Interviewer: The target is glycine cleavage system protein H from Lactobacillus paraplantarum: MASVWRSTWNYFKNDWLTRHSKVTTTYDGIWLQTQSHGRITLGLTDEAKADIGEITFIEYPTKGTQLKAGDPLIDIEGGKAVETFKAPVNGTIVEYNDDLRTNPAQIAQNKFAKNWIVKLKAD

The starting binder is a nanobody: QVQLVESGGGLVQPGRSLRLSCAASGYTIDQHSNAWYRQAPGKQRELVASIHRGGRITYADSVKGRFTISRDNGKNTVYLQMNSLKPEDTAVYYCNVGMEIYWGQGTQVTVSS

Predicted starting complex, target first:
Amino acid sequence: MASVWRSTWNYFKNDWLTRHSKVTTTYDGIWLQTQSHGRITLGLTDEAKADIGEITFIEYPTKGTQLKAGDPLIDIEGGKAVETFKAPVNGTIVEYNDDLRTNPAQIAQNKFAKNWIVKLKAD
Amino acid sequence: QVQLVESGGGLVQPGRSLRLSCAASGYTIDQHSNAWYRQAPGKQRELVASIHRGGRITYADSVKGRFTISRDNGKNTVYLQMNSLKPEDTAVYYCNVGMEIYWGQGTQVTVSS
Repeated sequence: MASVWRSTWNYFKNDWLTRHSKVTTTYDGIWLQTQSHGRITLGLTDEAKADIGEITFIEYPTKGTQLKAGDPLIDIEGGKAVETFKAPVNGTIVEYNDDLRTNPAQIAQNKFAKNWIVKLKAD
Repeated sequence: QVQLVESGGGLVQPGRSLRLSCAASGYTIDQHSNAWYRQAPGKQRELVASIHRGGRITYADSVKGRFTISRDNGKNTVYLQMNSLKPEDTAVYYCNVGMEIYWGQGTQVTVSS
């Protein structure tokens, strides 16, 4: 169990953002970008969306929830699989991507960066 | 070290019922989303039912009203109650576990006269 998390910390997945501007870390299907004011953006990697298939449902944690690394972050239902993704770092939920909350099916056509899911405030 | 043991499949006549079980070890089912998927010969795998951490449940339209997903956290087991079975329900049924998308070996359900 624990070794799976460590094996996914090695490098950024294949995406434009890492090559052009921002430091991004991948953690078991979740990409992570640090931003100003202690903000951390989390999103779905292209590999994760391919493994899950067409996404029909995402269950989000409540805003204000404080997470520790390894805690359940989101639950996703897709045509190929369901998955519970884990928080890659500590932080408090402060923002959702409302476009994806209302229409998760668009994840299939979106580029990696538009598939951000939540933002955390670092502790 | 995640293990899934699916059971409860078999050959049944149309209109009969089966209850599938997915006993899990190596993870705790109430901390993860769980689902049943099925795959008929020559077809793609499809979602049958899911149950999420907060208790939200989804059913495929083809099984709504006939199938019920549930879980027993004390036994770390997910169930699929399948009532009013039809020949088109014939498939291998798989329990799905999140992290790295582990699947059990499947349990065959055959519905025929």

Where do they meet?

Designer: Every structure and outcome here comes from computational prediction, and none has been confirmed by experiment. Numbering runs sequentially along each chain, without an antibody scheme.

The nanobody sits on target strands that present hydrophobic F57, A81 and V82 beside acidic D75 and E77. Its CDR2 meets F57 and the acids, while CDR1, CDR3 and framework residues lie along the target from K80 to T84.

Interviewer: The first round is R56S/G98N/M99L. What happens?

Designer: R56 in CDR2 rests on target F57. In CDR3, G98 grazes target V82, E83 and T84, and M99 makes a backbone hydrogen bond to E83. The trio is predicted to be tolerated, with no real change, so the start remains the baseline. S56 still meets F57, N98 hardly engages, and L99 keeps the backbone bond while reaching target D51 and A81. Binder S33 loses a hydrogen bond to T84, so gains and losses may cancel.

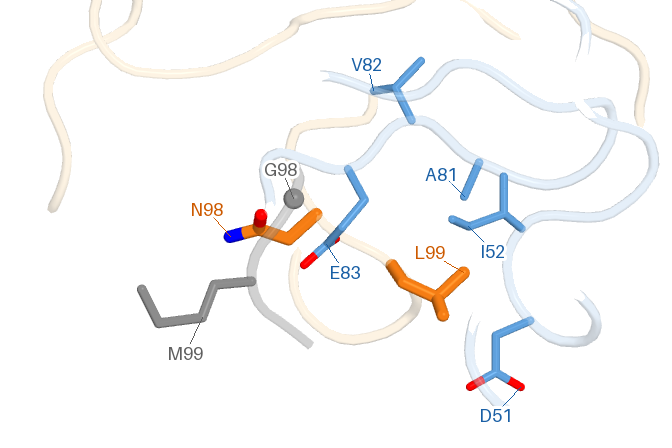
M99L and G98N near target D51, A81, V82 and E83, with the old binder overlaid on the new pose, old side chains gray, new ones orange and target residues blue. Dashes in these pictures mark polar contacts in a single prediction; some don't hold up in repeat predictions, and the text doesn't count them.

Interviewer: What about N34V/G54S/M99I?

Designer: N34 in CDR1 brushes target V82, G54 in CDR2 has no stable partner, and M99 has its backbone bond to target E83. This set outperforms the start in silico and becomes the baseline. S54 hydrogen-bonds to target E59, and binder Q31 meets target P72, while V34 and I99 make only glancing contact. A hydroxyl facing an acid plausibly helps, but the three mutations share the credit.

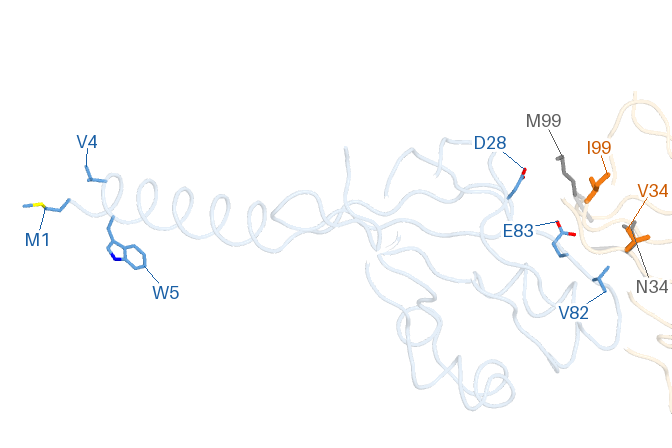
M99I and N34V, with target residues including D28, V82 and E83.

Interviewer: And G98P?

Designer: In this baseline, G98 shares a backbone-to-backbone hydrogen bond with target T84. Proline is predicted to be severely damaging and is dropped. No reliable pose emerges. Proline lacks an amide hydrogen and restricts the backbone, which may not suit the loop in its present surroundings.

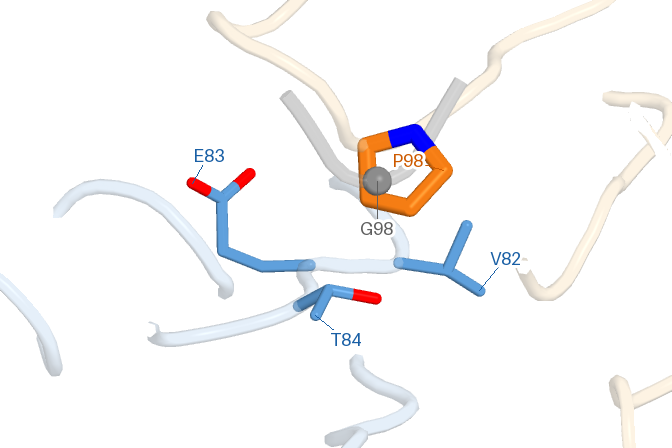
G98P with target V82, E83 and T84.

Interviewer: How does A35S/N96D fare?

Designer: A35 in CDR1 lies against target V82. N96 in CDR3 touches target A81 and hydrogen-bonds to the V82 backbone. The pair underperforms heavily in silico, so the baseline stands. The binder cannot be placed with confidence. Possibly a hydroxyl and a charge are costly beside this hydrophobic patch, and aspartate also lacks asparagine's side-chain donor.

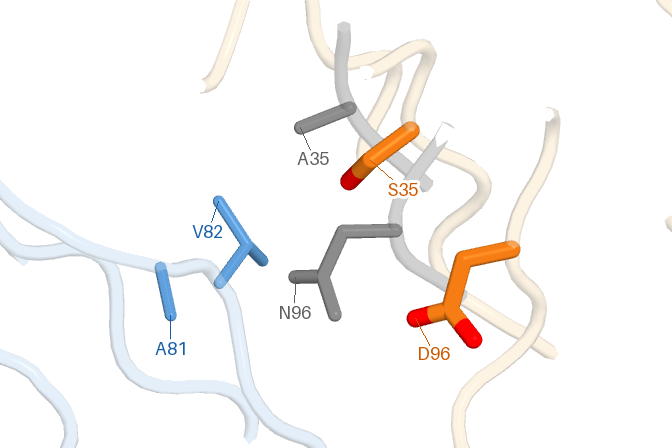
N96D and A35S with target A81 and V82.

Interviewer: What does S33T do?

Designer: S33 in CDR1 hydrogen-bonds to target D75, touches V82 and has a backbone bond to T84. The mutation is predicted to be damaging and is left behind. T33 keeps the V82 contact but neither bond. Binder G98 gains a backbone bond to target T84, while binder Q31 and R53 leave target P72. The extra methyl may keep the hydroxyl from lining up in this pose.

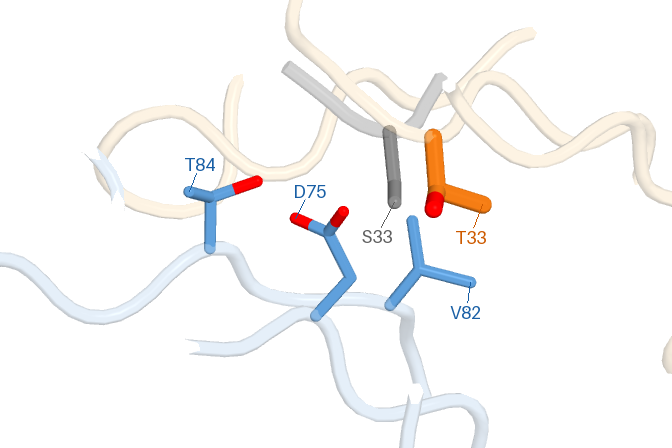
S33T with target D75, V82 and T84.

Interviewer: What comes of V34A/S54G?

Designer: V34 only skims target V82, and S54 bonds to target E59. In silico the pair underperforms, so both residues stay. There is no dependable pose to inspect. Glycine removes the hydroxyl that reached E59, a plausible cost, though the smaller side chain at 34 could also matter.

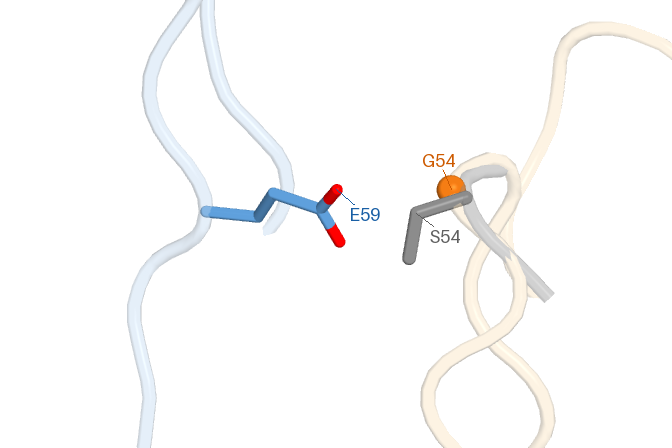
S54G with target E59.

Interviewer: And the round with Y27K/H32L/R56L?

Designer: In CDR1, Y27 has no lasting target contact, while H32 touches target T84 and hydrogen-bonds to K86. R56 leans on target F57. The combination is predicted to be highly damaging and is discarded. With the pose uncertain, I can only suggest a cause: leucine cannot replace histidine's hydrogen bond. Either of the other mutations may contribute.

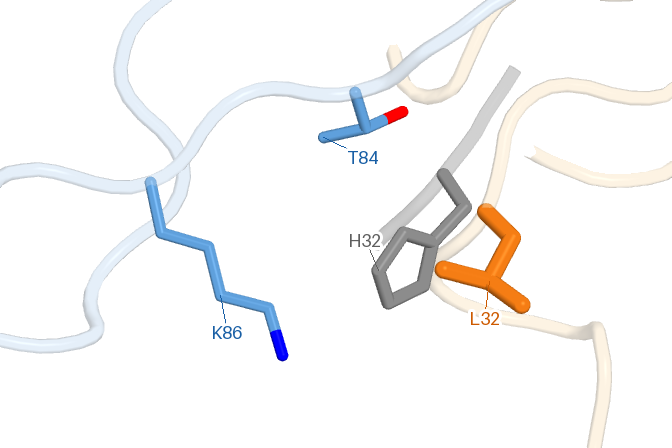
H32L with target T84 and K86.

Interviewer: How about S54I/R56K/E100K?

Designer: S54 bonds to target E59, and R56 contacts target F57. E100 in CDR3 has a backbone bond to target E83 and sits near another acid, target D28. This design underperforms by a wide margin in silico, leaving the baseline unchanged. No trustworthy pose results. Lysine might ease repulsion from D28, but isoleucine cannot bond to E59, and the effects cannot be separated.

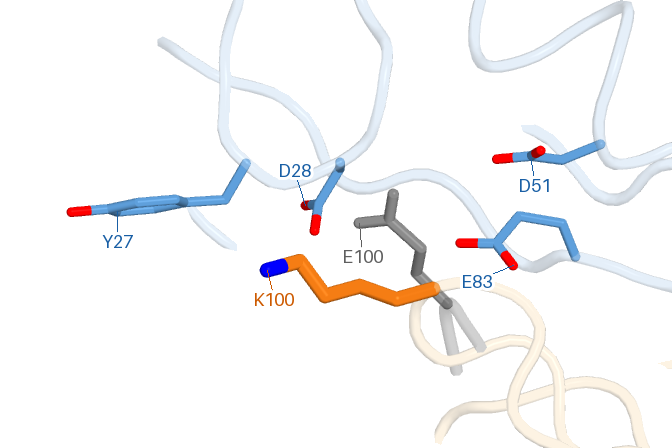
E100K with target Y27, D28, D51 and E83.

Interviewer: What happens with S33T/G98P?

Designer: S33 touches target V82 and bonds to D75 and T84, and G98 pairs with the T84 backbone. Together the mutations are predicted to be advantageous, although each was damaging alone, and they enter the baseline.

The pose shifts. T33 now bonds to D75 while touching V82, and P98 sits against target V82 and E83. Binder L47, H52 and T58 gain contacts with target A81, D75 and F57 respectively, while binder Q31, A35 and Y37 each lose one. Both mutations alter positions that held T84, so perhaps together they allow a new seating that neither reaches alone.

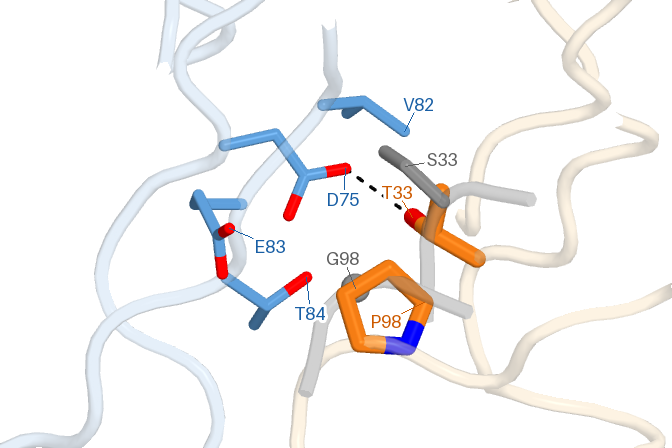
S33T and G98P with target D75, V82, E83 and T84.

Interviewer: What about I99T?

Designer: In the shifted pose, I99 nestles against target P72, T84 and K86. Threonine underperforms in silico, and isoleucine stays. T99 scarcely reaches those three residues, and binder T58 loses target F57. The patch probably needs a larger nonpolar side chain to cover the proline ring and the carbon portions of its neighbours.

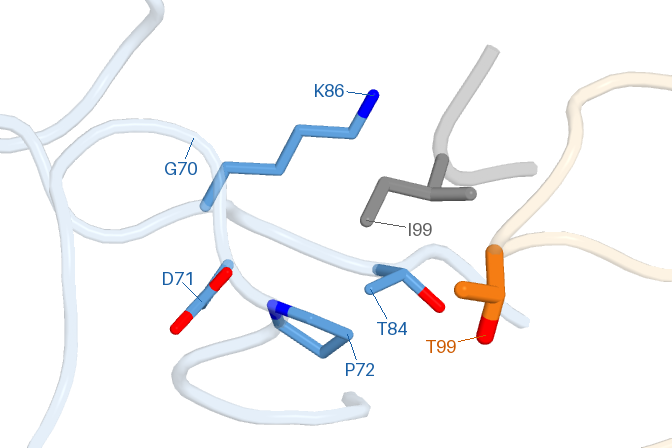
I99T with target residues including P72, T84 and K86.

Interviewer: And H52M?

Designer: H52 in CDR2 contacts target F57 and hydrogen-bonds to both D75 and E77. Methionine is predicted to be advantageous and is carried forward. It lies across target F57, E59, D75 and E77, and binder R56 gains a salt bridge to E77. Binder L47 and S50 let go of E77, and T58 leaves F57. A flexible side chain's broader fit, plus the new charge pair, may outweigh the lost hydrogen bonds.

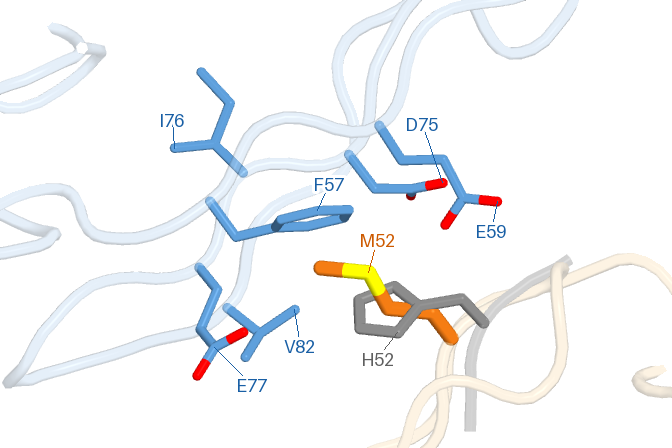
H52M with target residues including F57, E59, D75 and E77.

Interviewer: How does I99L compare?

Designer: I99 still covers target P72, T84 and K86. Leucine is predicted to be tolerated, essentially a tie, so the baseline keeps isoleucine. L99 meets the same three residues. Taken with threonine, this suggests that size and hydrophobicity matter more here than where the chain branches.

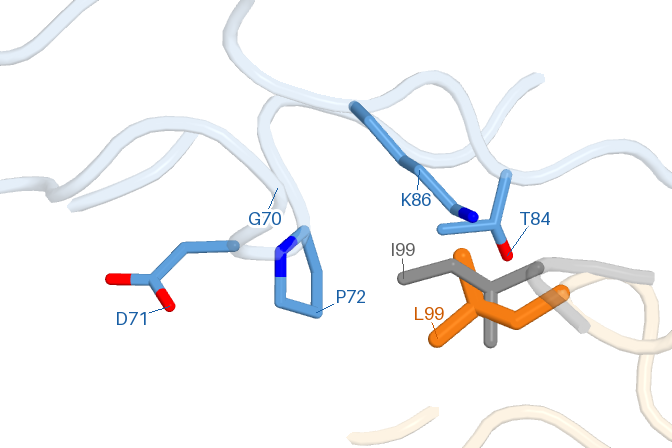
I99L with target residues including P72, T84 and K86.

Interviewer: What does A35V/T58H do?

Designer: A35 now has no consistent target contact, and T58 in CDR2 touches and hydrogen-bonds to target E77. The pair outperforms the baseline in silico and replaces it. V35 reaches target V82, restoring a contact lost when the pose shifted, and H58 keeps both interactions with E77. Valine may fill a hydrophobic gap, though its share cannot be separated from histidine's.

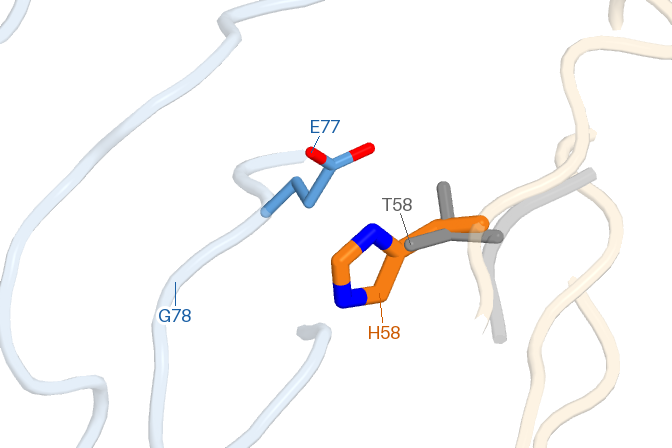
T58H with target E77 and G78.

Interviewer: And R53N/S54F?

Designer: R53 in CDR2 rests on target P72 and forms a salt bridge with D75, while S54 bonds to target E59. These mutations are predicted to be damaging, and neither is kept. N53 only brushes E59 and D75, and F54 lies against E59 without bonding. Giving up two polar partners on an acidic surface is the likely cost.

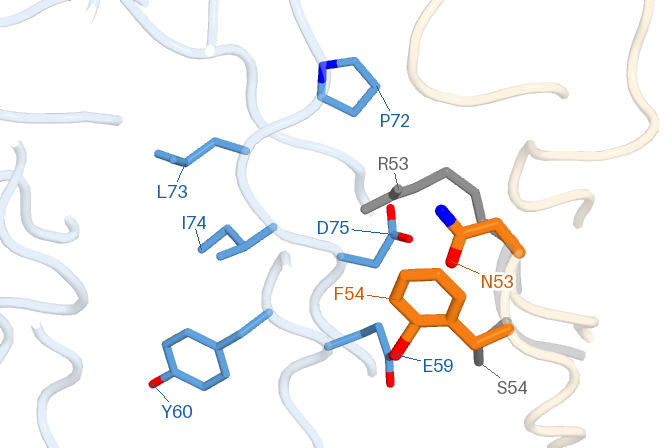
R53N and S54F with target residues including E59, P72 and D75.

Interviewer: What happens with I101E?

Designer: I101 in CDR3 began against target D51 and A81 but now has no regular partner. Glutamate outperforms it in silico and joins the baseline. E101 sits near target E83, a like charge, so its own contact does not explain the gain. Neighbouring binder E100 acquires a salt bridge to target K86, which suggests an indirect benefit through the loop.

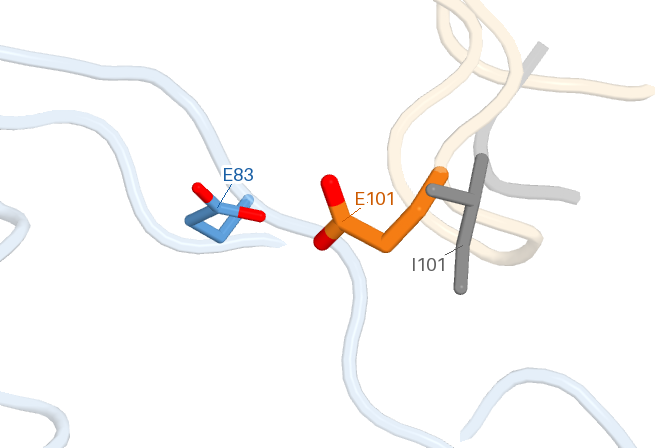
I101E with target E83.

Interviewer: How about S54T?

Designer: S54 still hydrogen-bonds to target E59. Threonine is predicted to be tolerated, with no clear difference, and serine stays. T54 preserves the bond and adds some packing against E59, consistent with the hydroxyl being the useful part.

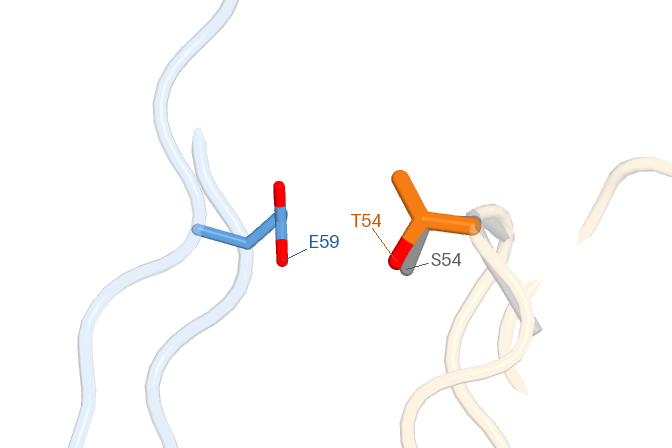
S54T with target E59.

Interviewer: Which design is best overall?

Designer: The one carrying T33, V34, V35, M52, S54, H58, P98, I99 and E101. It far outperforms the start in silico, and its interface is modelled with confidence: QVQLVESGGGLVQPGRSLRLSCAASGYTIDQHTVVWYRQAPGKQRELVASIMRSGRIHYADSVKGRFTISRDNGKNTVYLQMNSLKPEDTAVYYCNVPIEEYWGQGTQVTVSS

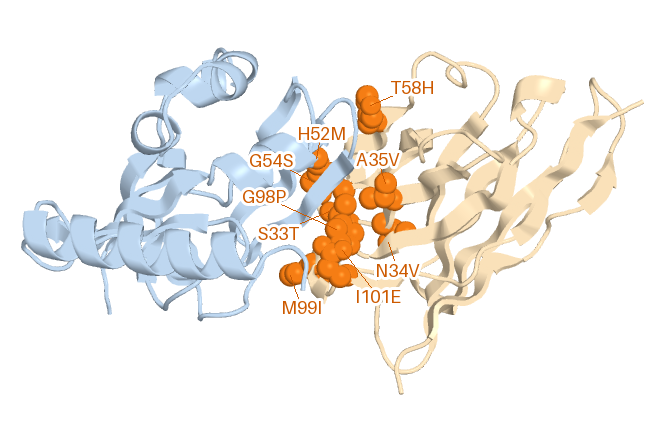
The whole final complex, with the target pale blue, the binder pale orange and side chains that differ from the start as orange spheres.

Interviewer: What does this target want from a binder?

Designer: The predictions favor hydrophobic packing bordered by partners for the target's charges. Binder V35, Y37, L47 and S50 cover the target's A81 and V82 patch, with Y37 also bonding to the V82 backbone. Flexible M52 spans target F57 and nearby acids, and position 99 suits isoleucine or leucine against target P72, T84 and K86.

For the acids, they favor donors and positive charges: binder T33 and R53 for target D75, a small hydroxyl side chain at 54 for target E59, and R56 and H58 for target E77. Binder E100 pairs with target K86 once E101 is present.

They favor T33 and P98 together, and disfavor adding either alone. They also argue against a small polar residue at 99 and, less certainly because those mutations came in groups, against adding polarity beside target V82 or stripping away the partners of target E59 and D75.